Researcher: A tryptophan near the start of the chain marks this site on bacterial dCMP deaminase, where a helix face lies beside a strand.

The target sequence is: MKRKSWDDYFLDIAEEVGTRSTCPRLHVGCVIVKDKHIVSTGYNGSIHGHDHCEDIGCLINDQGRCIRTLHAEENAVIHAERGLLREATAYITHEPCEKCAKTLAQAGIGRIVFRDAYPNKWNEVFLKDIEVVHLPKQ

The starting minibinder, 66 residues long, is: GPLSFAEVLGDDDGFEEEDITSENFEEVFRRAVADMLDNPGRFTEADWQAILDRFMAIDERFDAEQ

The two are predicted to dock like this:
């Protein structure tokens, strides 16, 4: 019987984290791991103390994007101890947007593993020095 | 000390590490993660890491058994 890799299991954790998202549009989870330790987790959700999108609806900007919530990657970085992010691996249920790619790069993330592709051409620029692994669901 | 698998996975069954096989590992792992996420006040960061380390050791054991 073939067992999953630990990259797959950490993505499974990210998926479970994402199920806590209250966004009606998309559930995203992120788990940051260093030296086999979970450094932080995050899901896309309203900022602390604010109502959830599923309860009061999305705040949509002129480009059709929700601005009420923080992205899973942003929440994971905010909740992490700063020194633990250097050369860590970020496991993300979805390919990061260009803004989150910049955040992860600036934080010093050394490796990104994601499950669902969400292409944008800017990731070639912002993630050029980061190992990127696309590991779709089996 | 760290929580037992019975404490993480369910209250009544007395589930032990030897009950984890290569066939149920994925389901047991997923359930443990969900329970820890659903009960954040009950599980410290150290509890999380200890449970994760035990799952990693169990997974390595399967390689030795093959």
């Amino acid at each position: 019987m073939k067992r999953k890799s630990w990259d797959d299991y950490f993505l499974d954790i990210a998926e479970e984290v994402g199920t806590r998202s209250t966004c009606p549009r998309l559930h995203v989870g992120c788990v940051i791991v260093k030296d086999k330790h979970i450094v932080s987790t995050g899901y896309n959700g309203s900022i602390h103390g604010h109502d959830h999108c599923e309860d009061i609806g999305c705040l949509i900007n002129d480009q059709g994007r929700c601005i009420r919530t923080l992205h899973a990657e942003e929440n994971a970085v905010i909740h992490a101890e700063r020194g633990l992010l250097r050369e860590a691996t970020a496991y993300i249920t979805h390919e990061p947007c260009e803004k989150c790619a910049k955040t992860l790069a600036q934080a010093g993330i050394g490796r990104i593993v994601f499950r669902d592709a969400y292409p944008n051409k800017w990731n070639e620029v912002f993630l050029k020095d980061i190992e990127v692994v696309h590991l779709p669901k089996q | 000390g760290p929580l037992s698998f019975a404490e993480v996975l369910g209250d009544d069954d007395g589930f032990e590490e030897e009950d984890i096989t290569s066939e149920n590992f994925e389901e047991v792992f997923r359930r443990a993660v969900a329970d820890m996420l659903d009960n954040p006040g009950r599980f410290t960061e150290a509890d999380w890491q200890a449970i994760l380390d035990r799952f990693m050791a169990i997974d390595e054991r399967f390689d030795a058994e093959q």

How do they meet?

Modeller: The binder's second helix lies along the target's Trp6, Tyr9, Ile13 and Val17. Its third helix also covers Trp6, and reaches from the target's strand at His37 and Ile38 to a loop at Arg3. These structures are computed, and every effect on binding is an estimate that no experiment has checked.

Researcher: The first step pairs E26R/L37F in the binder's second helix. How does it fare?

Modeller: It underperforms the start in silico, so neither replacement is kept. Glu26 forms a salt bridge with the target's Lys4, while Leu37 rests against its Glu16, Val17 and Arg20. Reversing the charge or crowding the leucine's space could hurt, but the variant has no reliable pose to tell us which.

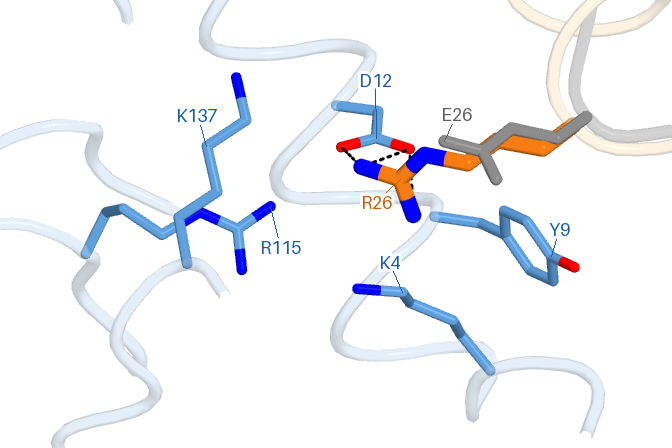
E26R near target Lys4, Tyr9 and Asp12, with the old side chain gray, the new one orange and target residues blue. Throughout, dashed lines are the polar contacts of just the one model drawn; the text counts only contacts that most of the models share.

Researcher: What about Q49N, in the third helix?

Modeller: That outperforms the start in silico and becomes the running best. Gln49 hydrogen-bonds to the target backbone at Lys36 and Ile38. The shorter Asn49 keeps the Ile38 bond and the contact with target His37. Binder Asp53 gains a hydrogen bond to His37, though binder Arg30 loses its salt bridge to target Asp12. A shorter amide may seat the helix better against the strand.

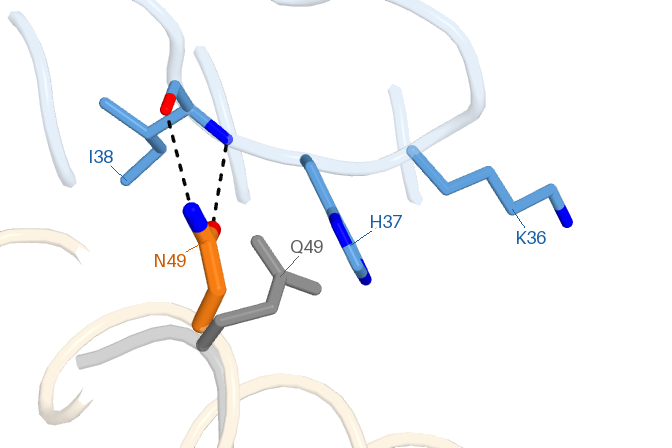
Q49N beside target Lys36, His37 and Ile38.

Researcher: And L52K/D63Y, further along that helix?

Modeller: The pair underperforms badly in silico and is dropped. Leu52 touches the target's Ile38, and Asp63 forms a salt bridge with its Arg3. The variant cannot be placed with confidence. Putting a charge in a hydrophobic contact and removing a charge pair are both plausible costs.

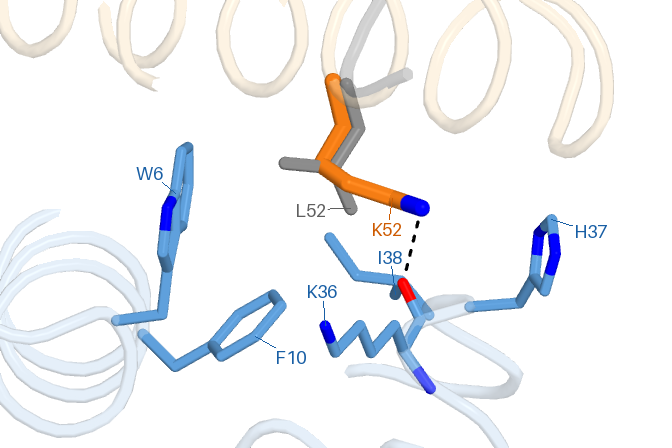
L52K among target Trp6, Phe10 and Ile38.

Researcher: What does F29V do in the second helix?

Modeller: In silico, it underperforms the running best. Phe29 spans the target's Trp6, Tyr9 and Ile13, whereas valine only grazes Tyr9. The small side chain probably leaves this hydrophobic patch poorly covered.

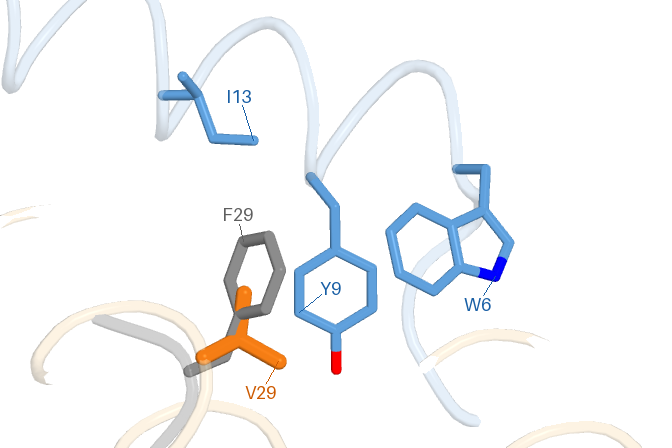
F29V facing target Trp6, Tyr9 and Ile13.

Researcher: And F29Y at the same position?

Modeller: Tyrosine also underperforms in silico, so Phe29 stays. The ring keeps the same partners and adds a hydrogen bond to the backbone of target Tyr9, so the contacts alone don't explain the result. Burying a hydroxyl may cost more than that bond repays.

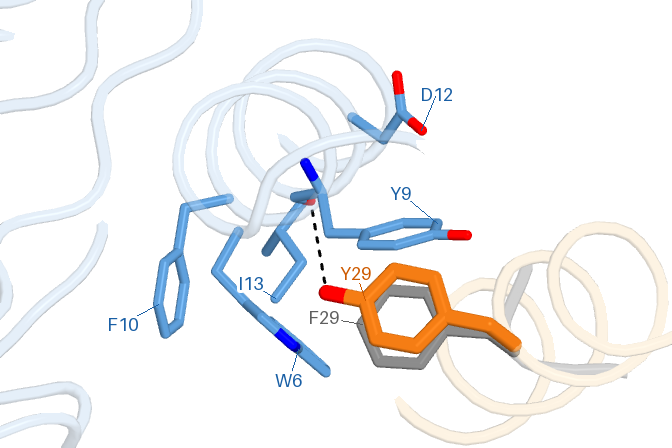
F29Y with target Trp6, Tyr9 and Ile13.

Researcher: How does N49Y fare, opposite the strand?

Modeller: It underperforms by a wide margin in silico, with no dependable pose. The bulky ring may not fit where Asn49 tucks against the target's His37 and bonds to its Ile38 backbone. Asparagine stays.

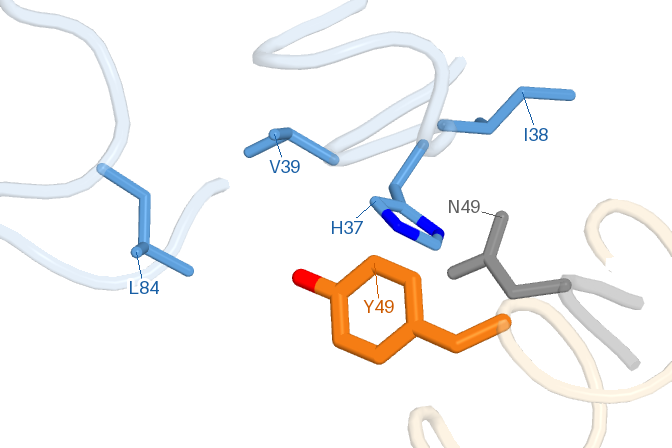
N49Y near target His37, Ile38 and Val39.

Researcher: What happens with F25P, in the second helix?

Modeller: This step falls far short, underperforming the running best in silico. Phe25 lies against the target's Trp6 and Tyr9, and the proline variant has no convincing placement. Proline removes the aromatic surface and can distort a helix, so either effect could be responsible.

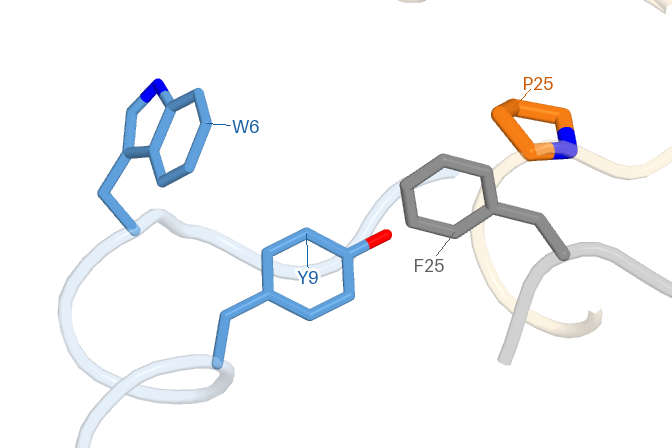
F25P beside target Trp6 and Tyr9.

Researcher: Next is E26D/W48M, with a replacement in each contacting helix.

Modeller: Together they outperform the running best in silico, and both carry forward. Glu26 pairs with the target's Lys4 but also sits near its negative Asp12. Asp26 gives up both the attraction and the repulsion, and hydrogen-bonds to target Tyr9. Met48 touches target Ile38 as the tryptophan does, while binder Asn49 and Leu52 gain contact with Ile38 and Ile13, respectively. The fit may be closer, but neither replacement can be credited alone.

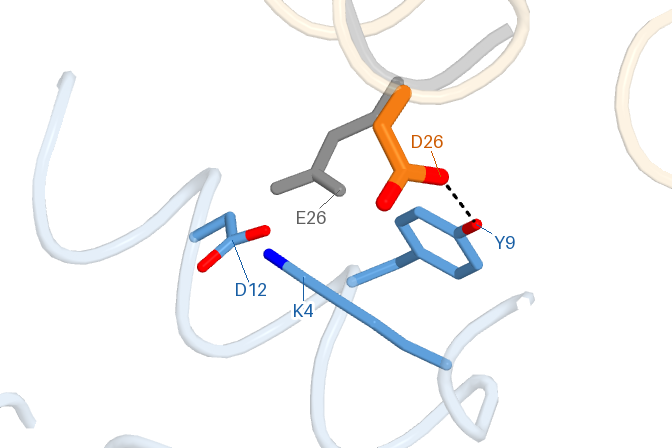
E26D among target Lys4, Tyr9 and Asp12.

Researcher: What about N49E/F55L in the third helix?

Modeller: That combination underperforms heavily in silico and is set aside. Its pose is too uncertain to read. Phe55 only brushes the target's Trp6, whereas Asn49 is bonded to the strand, so I suspect the longer, charged glutamate, although this step doesn't isolate it.

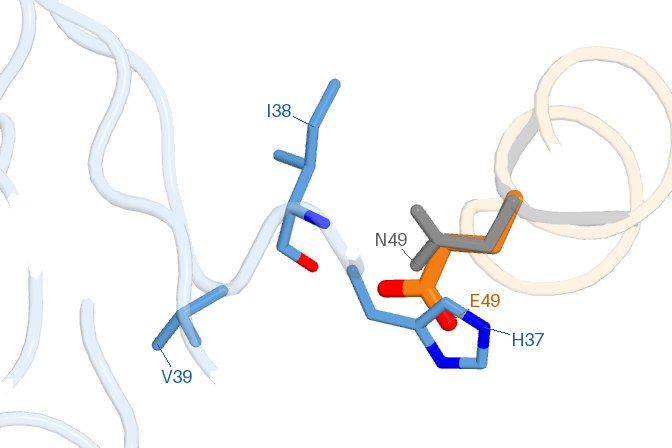
N49E laid onto the earlier design's pose, near target His37, Ile38 and Val39.

Researcher: And E45L/F62L, toward opposite ends of that helix?

Modeller: In silico this pair outperforms the running best and takes its place. Glu45 scarcely reaches the strand, while Leu45 settles against the target's Ile38 and Val39, hydrophobic neighbours that should suit it. Leu62 preserves phenylalanine's contact with target Arg3. Elsewhere, binder Ser22 gains a hydrogen bond to Arg3, and binder Asp53 rests against target His37. Either replacement could contribute.

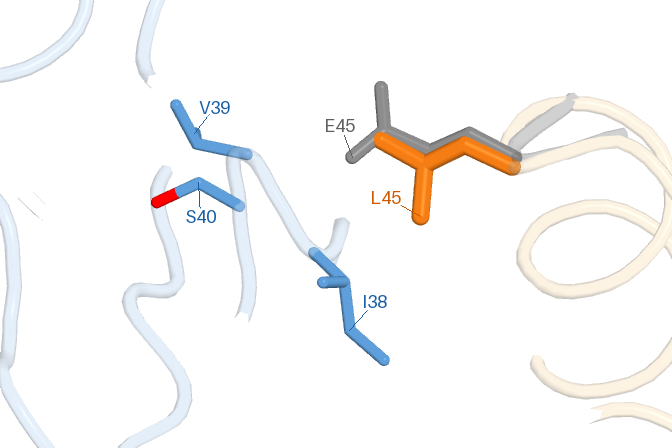
E45L beside target Ile38, Val39 and Ser40.

Researcher: How does L37Y/D59R compare?

Modeller: It underperforms sharply in silico, and neither change is kept. Tyr37 still touches the target's Glu16 and Val17 but lacks Leu37's backbone hydrogen bond to Arg20. In the third helix, Asp59 forms a salt bridge with target Arg3 and a hydrogen bond with Trp6. Arg59 touches both and bonds to the target's Lys4 backbone, but brings positive charge beside Arg3. That repulsion may matter, as may packing lost at binder Phe25, Met48 and Leu52.

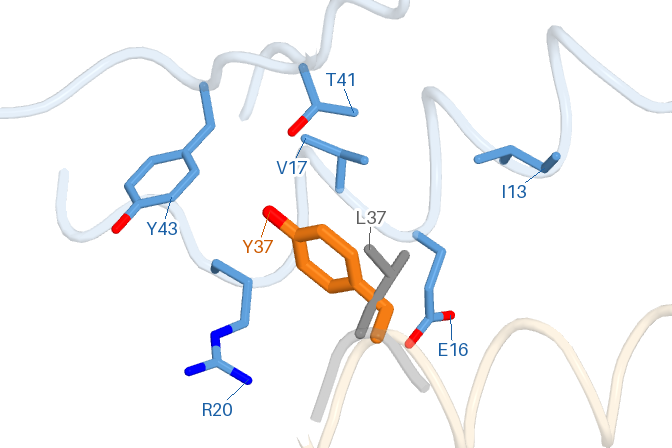
L37Y near target Glu16, Val17 and Arg20.

Researcher: What comes of the neighbouring replacements M48G/N49H?

Modeller: They greatly underperform the running best in silico, leaving no trustworthy pose. Met48 and Asn49 both touch the target's Ile38. Glycine removes a side chain and tends to loosen helices, while histidine may be unable to reproduce asparagine's bond to the strand.

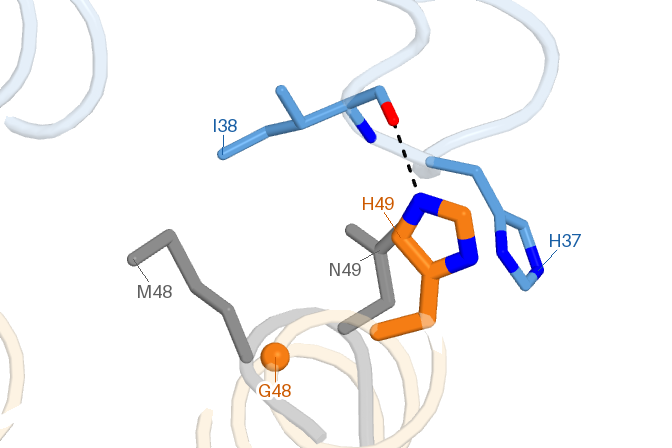
M48G/N49H opposite target His37 and Ile38.

Researcher: And D35Y, in the second helix?

Modeller: This replacement outperforms the running best in silico and is carried forward. Neither aspartate nor tyrosine makes a steady contact with the target here, so the interface offers no explanation.

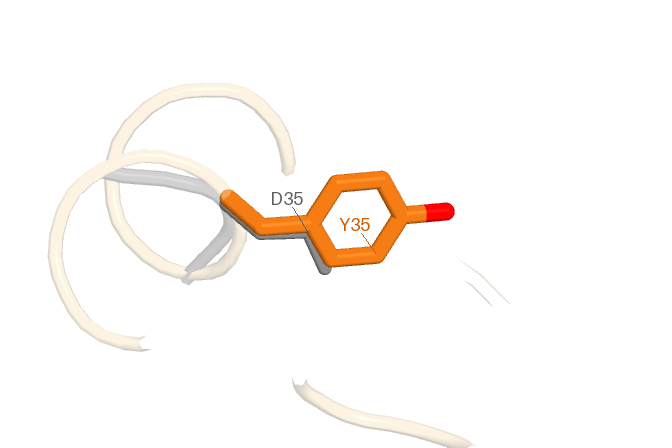
D35Y, with no target residue close enough to be drawn.

Researcher: What does N49E/D59E do in the third helix?

Modeller: By a large margin, it underperforms in silico and is discarded. Glu49 keeps the bond to the target's Ile38 backbone and adds one to His37. Glu59 bonds to target Tyr9 and the Lys4 backbone, but lacks aspartate's salt bridge to Arg3 and bond to Trp6. The pose shifts, and binder Ser22, Phe25 and Asp26 lose contacts. The longer side chains may push the binder out of register.

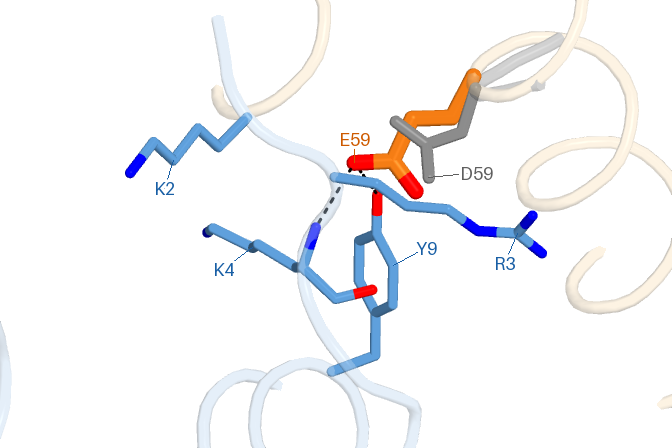
D59E near target Arg3, Lys4 and Tyr9, with the old binder laid onto the new pose.

Researcher: How about N49R alone?

Modeller: Arginine underperforms severely in silico, so Asn49 remains. The hydrogen bond to the target's Ile38 backbone survives, but the packing against His37 and Ile38 disappears. This suggests that the position needs a compact fit as well as the bond.

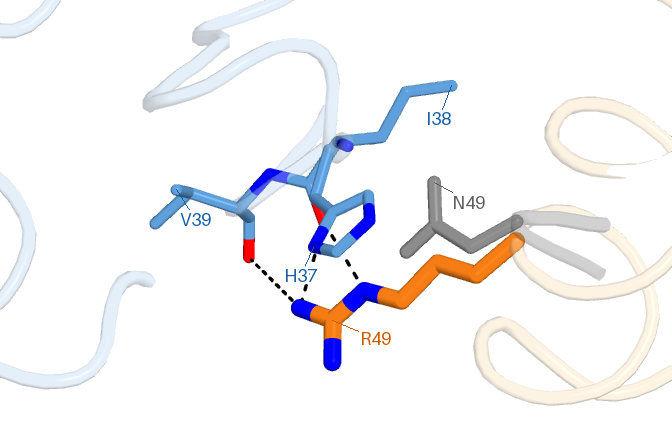
N49R beside target His37, Ile38 and Val39.

Researcher: What happens with D26Y/A34G in the second helix?

Modeller: In silico, the pair underperforms the running best by a long way. Tyr26 touches the target's Lys4, Tyr9 and Asp12, trading the Tyr9 hydrogen bond for one to Asp12. Gly34 bonds through its backbone to target Arg20, and binder Arg30 gains salt bridges to Asp12 and Glu16. However, binder positions 33 and 34 stop packing against Glu16. That loss, tyrosine's bulk or glycine's flexibility may outweigh the new contacts.

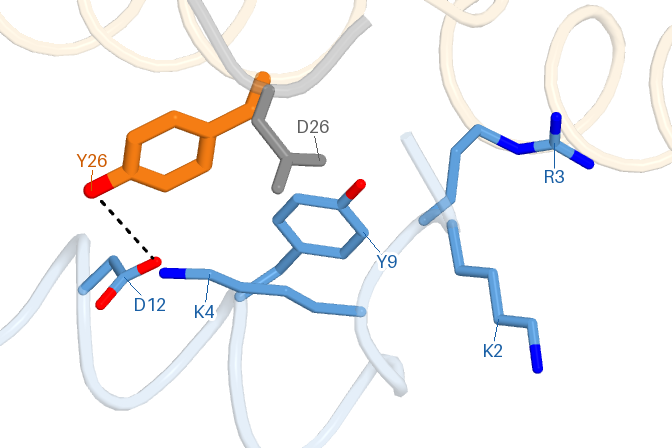
D26Y among target Lys4, Tyr9 and Asp12.

Researcher: And F55L/L62Q in the third helix?

Modeller: It comes out about level in silico, and the running best stands. Leu55 only skims the target's Trp6, which Phe55 now lies against. Gln62 swaps packing on target Arg3 for a hydrogen bond, while binder Asp59 loses its backbone bond and Asp63 its salt bridge to that arginine. The changes may offset each other.

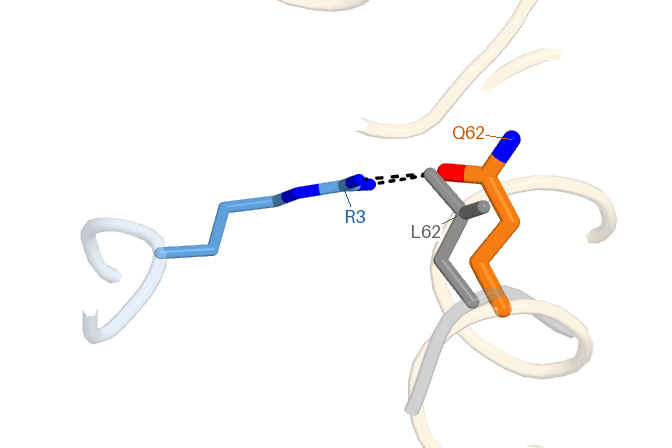
L62Q next to target Arg3.

Researcher: Which design is best overall?

Modeller: The one carrying E26D/D35Y/E45L/W48M/Q49N/F62L. It far outperforms the start in silico, and its interface is predicted with confidence.

Its sequence is: GPLSFAEVLGDDDGFEEEDITSENFDEVFRRAVAYMLDNPGRFTLADMNAILDRFMAIDERLDAEQ

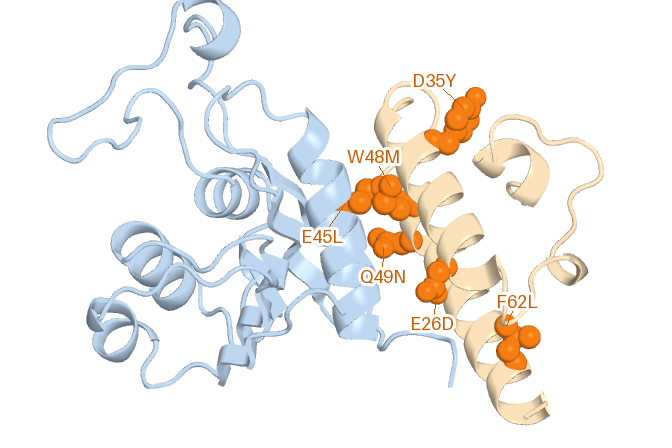
The whole final complex, with the target pale blue, the binder pale orange and side chains that differ from the start as orange spheres.

Researcher: What does this target want from a binder?

Modeller: The predictions favor hydrophobic cover for the target's helix. Binder Phe25 and Phe29 meet Trp6 and Tyr9, with Val33, Leu37, Leu52, Phe55 and Met56 extending that cover. At position 29, phenylalanine is preferred to both the smaller valine and the more polar tyrosine.

At the target's strand, they favor a short, neutral amide, Asn49, which both packs closely and bonds to the Ile38 backbone. The binder's hydrophobic Leu45 and Met48 sit alongside it. Short acidic side chains complete the interface, with Asp26 facing target Tyr9, Asp38 facing Arg20, and Asp59 and Asp63 facing Arg3. Apart from Phe25, Phe29 and Asn49, these preferences rest on paired replacements or modelled contacts alone.

The predictions argue against long or bulky residues at position 49 and proline at 25. Less directly, they discourage glycine in the contacting helices, charge at the hydrophobic position 52, and positive side chains facing the target's Arg3 and Lys4.